Client: How does a nanobody cover a greasy helical patch while accommodating the charges around its rim? The target is a co-chaperone DjlA N-terminal domain-containing protein from Melioribacter.

Target: MELSLIDRSNYLKGILILIGKDKKLSIKEKNMFKSLGKALGFGEEFCEEVMEDLLENEYLIEEPPRFEKKEIAKLFFKDGLKLALSDGDIHLYELNWLNLVAEKNELDKEWRLYTYNNFKEYYNGFDGNFEIEKILSHQT

Starting nanobody: EVQLQASGGGLVQAGGSLRLSCAASRSIESFLKMGWYRQAPGKQRELVASISVIEILKYPDSVKGRFAISRDNAENTVYLQMNSLKPEDTAVYYCNTITLDGESFWGQGTQVTVSS

Computed backbone of the complex, before any changes:
Amino acid sequence: MELSLIDRSNYLKGILILIGKDKKLSIKEKNMFKSLGKALGFGEEFCEEVMEDLLENEYLIEEPPRFEKKEIAKLFFKDGLKLALSDGDIHLYELNWLNLVAEKNELDKEWRLYTYNNFKEYYNGFDGNFEIEKILSHQT
Amino acid sequence: EVQLQASGGGLVQAGGSLRLSCAASRSIESFLKMGWYRQAPGKQRELVASISVIEILKYPDSVKGRFAISRDNAENTVYLQMNSLKPEDTAVYYCNTITLDGESFWGQGTQVTVSS
């Protein structure tokens, strides 16, 4: 599956909104965001710039992105959980955002609940891998 | 190579409005960032507005609330809507883009003159 620049941009924007809900970015969140941006083909300087701009930007419209395929939206939901859980418990704002994006992409509530519970039970910290990387790499 | 053509400048009275256009020679969906800069005589070129590929907007305080940048992917065009213009906004306005691989391209300027 080839990921378009529009989908990559929406993916990055959606994650930026998630981690920036309270206008505070932890060092861990900043590093994870830059790593995700690199996986999506964005340079580190660009990722740093948009994080700084988010903190000062009064004009960002938080409209949930629609991805070209539901499979991309499922990966987004999972990567969003990885980032939201990186500092411990997920904030209500973060969960609400993930659900808004999931609804925009018509992801089943039952799938969302299962995925969330699975992450809460088995997720033991970020291991350096994002879900989106599964569709960006060749399997040999 | 990317070619950018800026247009829409002119003479306007203080308090008036202008809309600048920057047409690109290829799809603006391939651009990391597009922006408008201006340069008044004897001054350094300064950022006026930018829009990133993830739609983060940036404005300096001098134009916040008066200027709005937008893009139209179907027309390969970025716009700058300038409202409540002041004589201090008089400058040559340039559009700029940065591609995904980090190259920067500039359009020719368009003169904006705001009379009192």

Consultant: Initially, binder L32, V53, I54 and L100 cover target L5, L12, F42, F46 and V50. Binder K33, E55 and K58 form salt bridges with target E49, K13 and D53, respectively. Numbering is sequential along each chain, without an antibody scheme. All structures and binding effects here are computed predictions, not laboratory measurements.

Client: What does the mutation L100V in CDR3 do?

Consultant: It scores level with the start, which stays. The shorter valine still reaches target L5, although binder S52 loses contact with target F46.

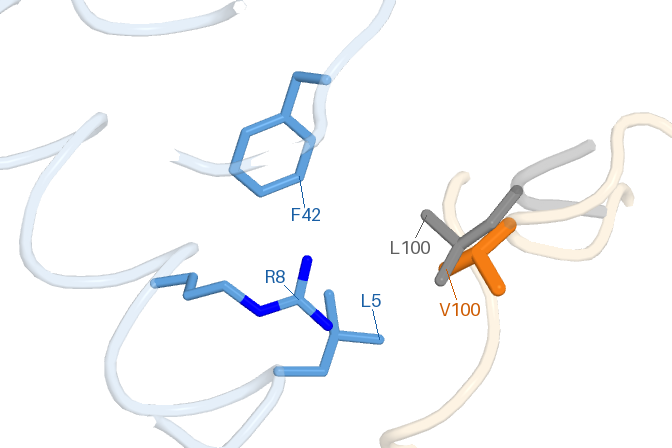
L100V near target L5, R8 and F42, with the old side chain gray, the new one orange and target residues blue. Only one of the repeated predictions is pictured each time, with dashes for its possible hydrogen bonds; the description keeps to bonds found in a majority of the models.

Client: And S52V+L57Y in CDR2?

Consultant: That is a far poorer predicted binder. Binder S52 lay against target F46, and L57 met target N57 and Y59; now there is no reliable placement. Either larger side chain might crowd the interface.

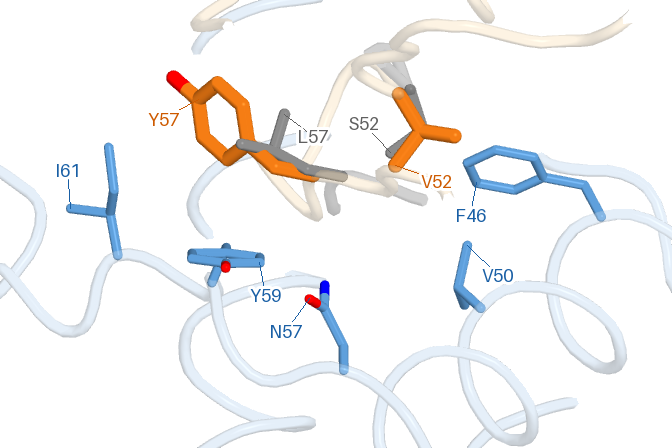
S52V+L57Y with target F46, N57 and Y59.

Client: What about V53E?

Consultant: It scores far below the start, with no convincing docked arrangement. Valine rested on target F46, and burying a carboxylate beside that ring probably costs too much lost hydration.

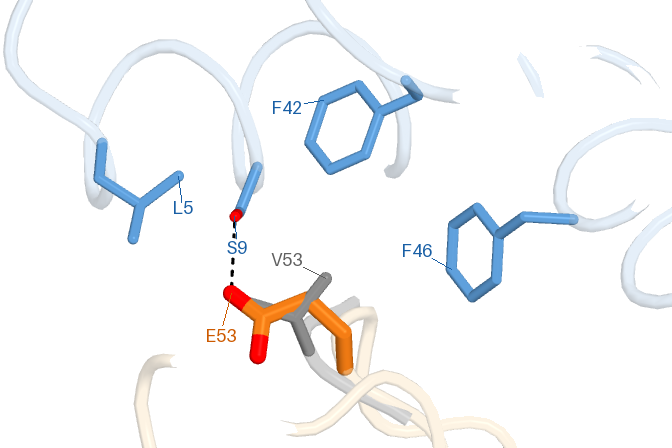
V53E with target L5, S9, F42 and F46.

Client: How does V53I+L100M fare?

Consultant: It is a better predicted binder and becomes the best design so far, the base for the next step. Binder I53 keeps target F46 and adds L5, while binder M100 keeps target L5 and adds F42. Both plausibly fill out the hydrophobic patch, so neither gets sole credit.

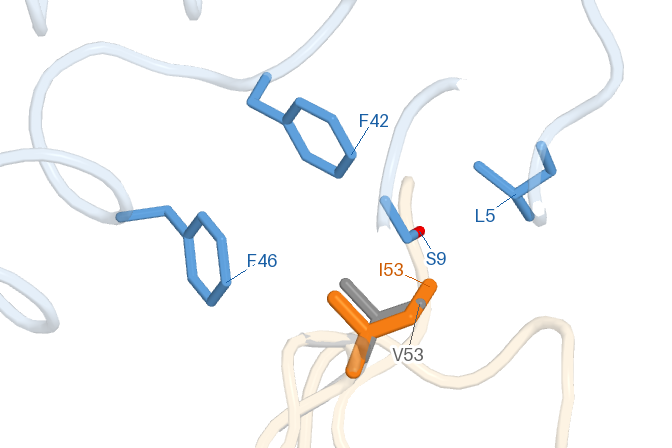
V53I with target L5, F42 and F46.

Client: Then L32W+M100H?

Consultant: Expect a much weaker binder. Binder L32 touched target F42 and F46, and M100 touched target L5 and F42; the mutant has no dependable fit. Tryptophan's bulk or histidine's polarity could be responsible.

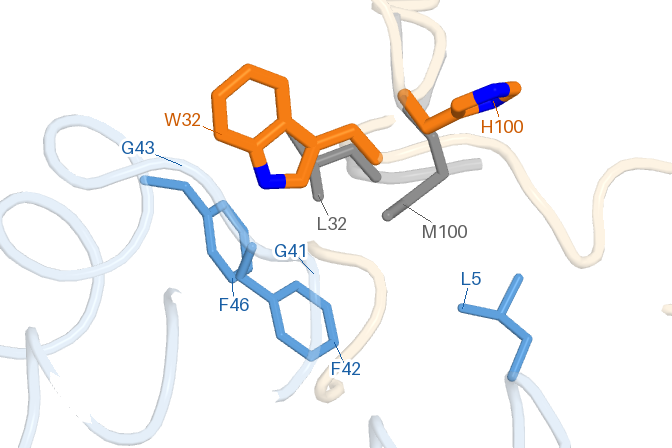
L32W+M100H with target L5, F42 and F46.

Client: What happens with I56V?

Consultant: It scores about the same and is not kept. Isoleucine contacted target V50, D53 and L60. Valine, a carbon shorter, gives up V50 at no evident cost.

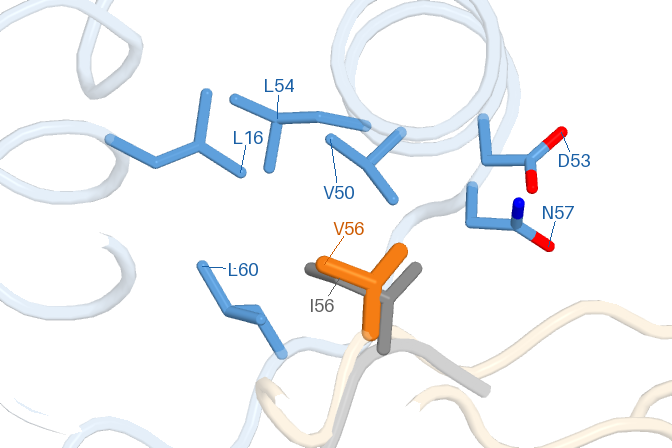
I56V with target V50, D53 and L60.

Client: And I56T?

Consultant: This is expected to be a stronger binder and becomes the best design so far. Threonine retains target V50 but leaves D53 and L60. Since similarly sized valine brought no gain, the hydroxyl may suit this charged rim better than a methyl group does.

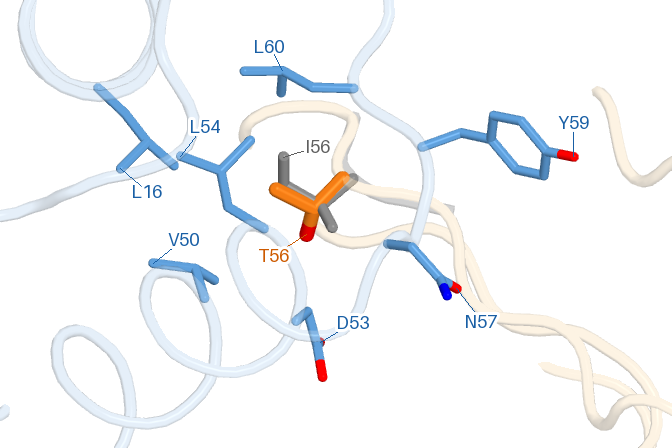
I56T with target V50, D53 and L60.

Client: Where does S52I+E55Q land?

Consultant: Far below the best design so far. Binder I52 still meets target F46, while Q55 trades the salt bridge with target K13 for a hydrogen bond and moves from target I61 to L54 and L60. The nanobody shifts, and its I54 and T56 lose target V50. Added bulk, lost charge or both may be the cause.

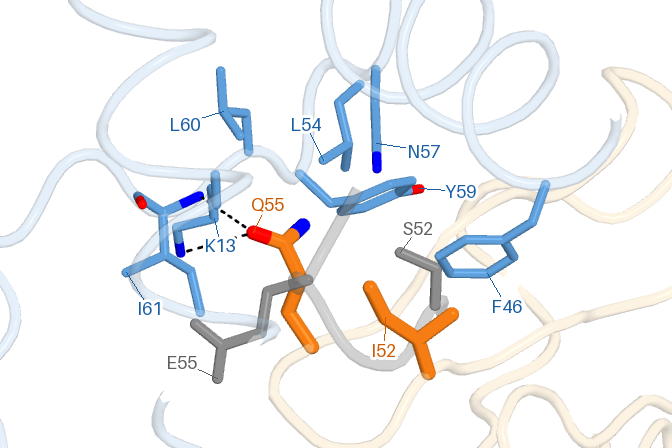
S52I+E55Q with target K13, F46, L54 and L60.

Client: What of F31L+L57M?

Consultant: It scores above the best design so far and replaces it. Binder position 31 has no persistent target contact before or after. Binder L57 leaned on target Y59, whereas M57 only grazes target D53, N57 and Y59. These contacts don't explain the gain.

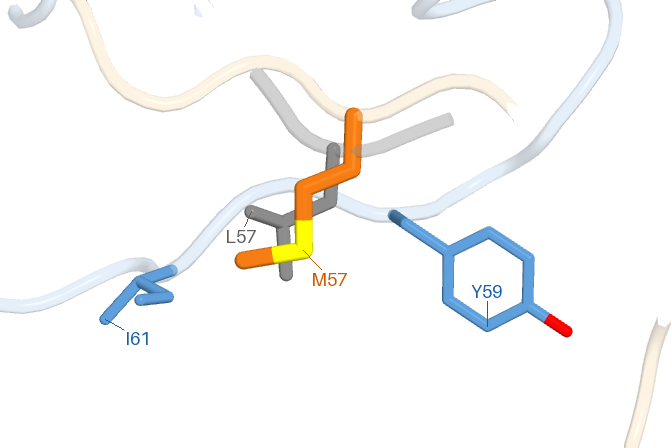
L57M with target Y59 and I61.

Client: How about I53T+K58L?

Consultant: The pair makes a far poorer predicted binder. Threonine keeps target F46 and hydrogen-bonds to S9, but both it and binder M100 lose target L5. Lysine lay against target D53, which the uncharged leucine merely brushes. The hydrogen bond apparently cannot repay the lost hydrophobic cover and positive charge.

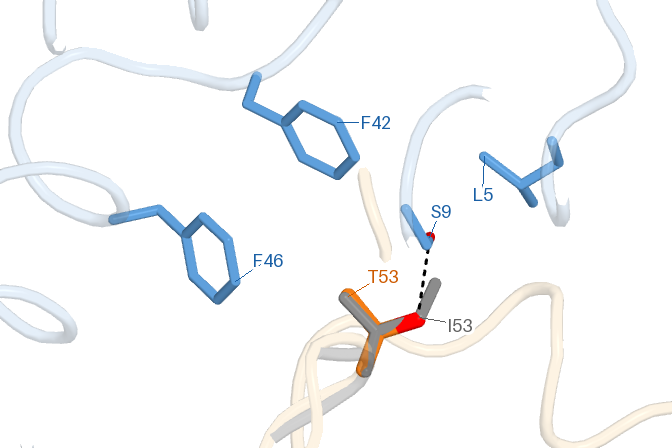
I53T with target L5, S9 and F46.

Client: And I53L alone?

Consultant: A weaker binder is expected. Leucine keeps target L5 and gains S9 and F42, but loses F46. These side chains are isomers, which suggests that shape matters: branching near the backbone may hold isoleucine against that ring.

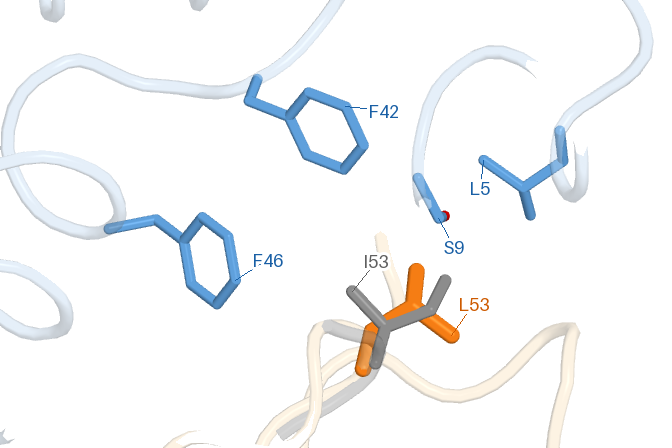
I53L with target L5, S9, F42 and F46.

Client: What does S30L+T56I give?

Consultant: A poorer predicted binder. Binder L30 settles on target L5, which serine only skimmed, and I56 regains target D53 and L60. However, binder K33 loses its packing against target E49, and binder I54 leaves target L12. The result fits the earlier preference for threonine, though S30L may contribute.

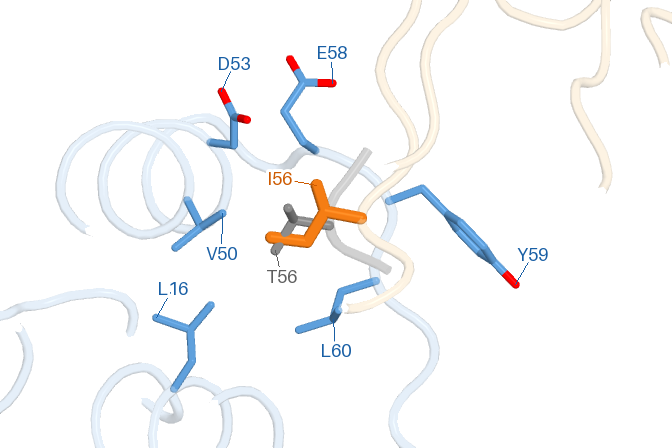
T56I with target V50, D53 and L60.

Client: Suppose the step is S30G+S52Y?

Consultant: It scores far below the best design so far. Glycine, like serine, hardly reaches target L5. Tyrosine keeps target F46, adds V50 and hydrogen-bonds to E49 and D53. Yet binder I54 loses target L12 and K13, and binder E29 loses target I6. The large ring may prop the interface open.

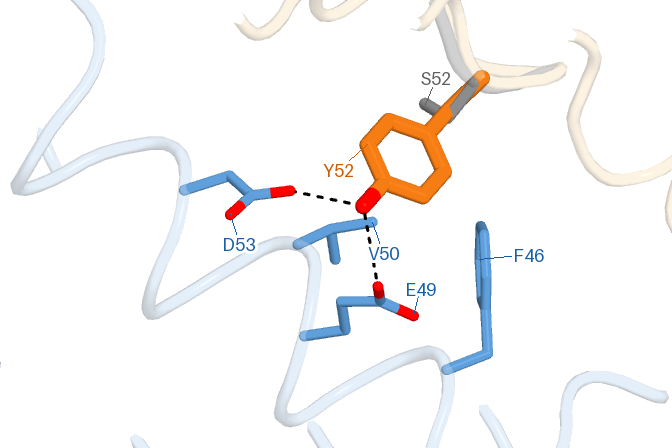
S52Y with target F46, E49, V50 and D53.

Client: What about S30M+L32I in CDR1?

Consultant: That is expected to be a weaker binder. Methionine makes fuller contact with target L5, and isoleucine retains target F42 and F46, but binder K33 no longer nestles against target E49. Either mutation might nudge the loop.

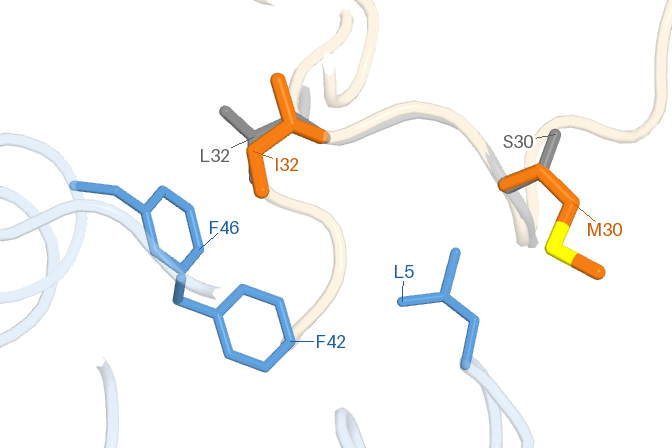
S30M+L32I with target L5, F42 and F46.

Client: And L32V+Y59F?

Consultant: It is a much poorer predicted binder. Valine keeps target F46 but falls short of F42, while binder position 59 only grazes target N57 with either ring. The lost reach is the likelier cause, though this step doesn't isolate it.

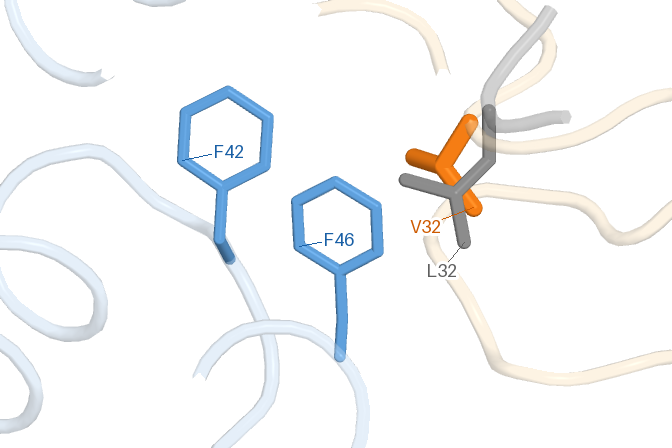
L32V with target F42 and F46.

Client: How does L32M+I54T do?

Consultant: It scores far below the best design so far, with no trustworthy placement. Binder L32 covered target F42 and F46, and I54 sat among target S9, L12, K13 and V50. A smaller, polar threonine probably suits that pocket poorly, but methionine may share the blame.

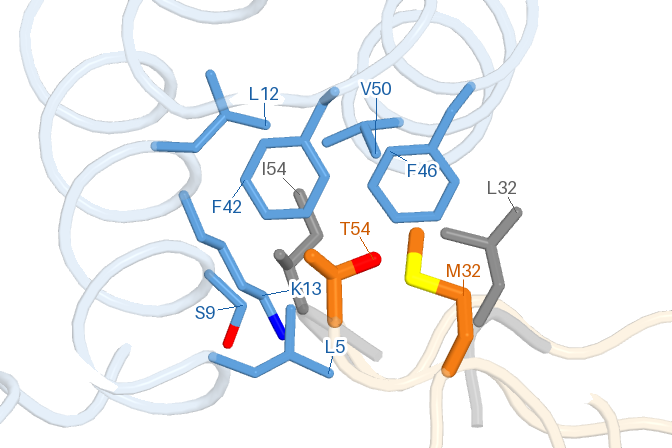
L32M+I54T with target L12, K13, F42, F46 and V50.

Client: What comes of E29R+S52R?

Consultant: A far weaker binder is expected. Binder E29 touched target I6, and S52 touched target F46; now no clear complex emerges. Arginine may be too large at position 52 despite the acidic target residues nearby, and the charge reversal at 29 could also matter.

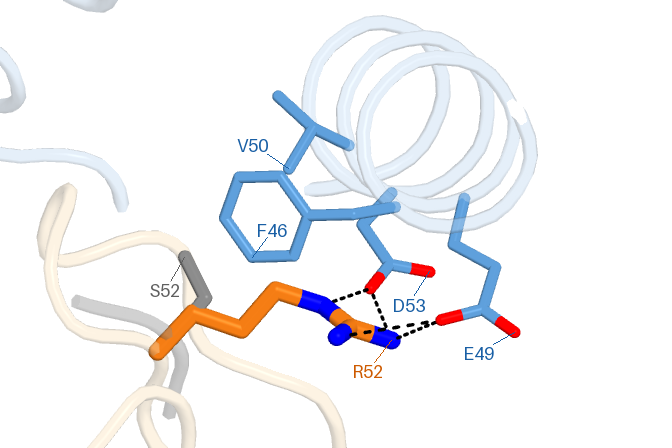
S52R with target F46, E49, V50 and D53.

Client: And S30D+I54L?

Consultant: It scores about even, so it is not carried forward. Aspartate, like serine, scarcely meets target L5. Leucine preserves the contacts with target S9, L12, K13 and V50 and adds F46, suggesting that this pocket accepts either isomer.

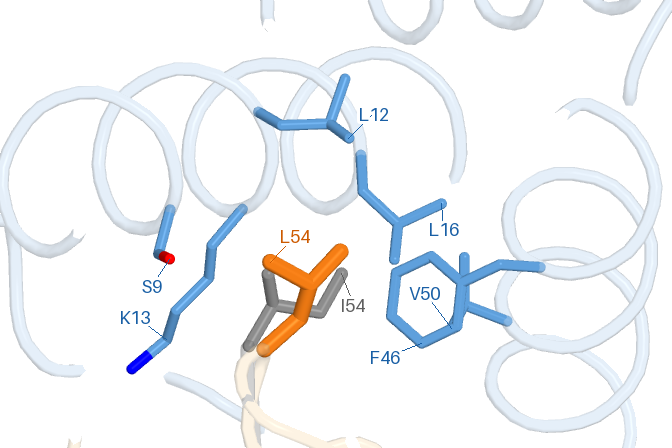
I54L with target S9, L12, K13, F46 and V50.

Client: Which design is best overall?

Consultant: The one carrying F31L+V53I+I56T+L57M+L100M. It is a far better predicted binder than the start, and its interface is modelled with confidence.

Final nanobody: EVQLQASGGGLVQAGGSLRLSCAASRSIESLLKMGWYRQAPGKQRELVASISIIETMKYPDSVKGRFAISRDNAENTVYLQMNSLKPEDTAVYYCNTITMDGESFWGQGTQVTVSS

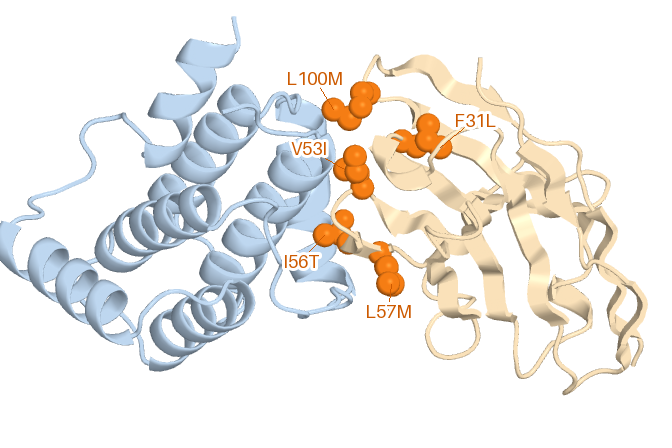
The final complex, with the target pale blue, the binder pale orange and side chains that differ from the start as orange spheres.

Client: So what does this target want from a binder?

Consultant: The predictions favor closely fitted hydrophobic side chains over target L5, L12, F42, F46 and V50. On the binder, that means leucine at 32, isoleucine at 53, isoleucine or leucine at 54, and methionine at 100, whose gain came jointly with I53. At the rim, they favor a small polar threonine at 56, and the best design retains K33, E55 and K58 opposite target E49, K13 and D53.

They argue against polar residues at binder positions 53 and 54, replacing L32, and enlarging S52, although most of that evidence comes from paired mutations. Extra contacts, like those of a larger residue at 30 or tyrosine at 52, bring no predicted benefit in designs that give up existing packing elsewhere.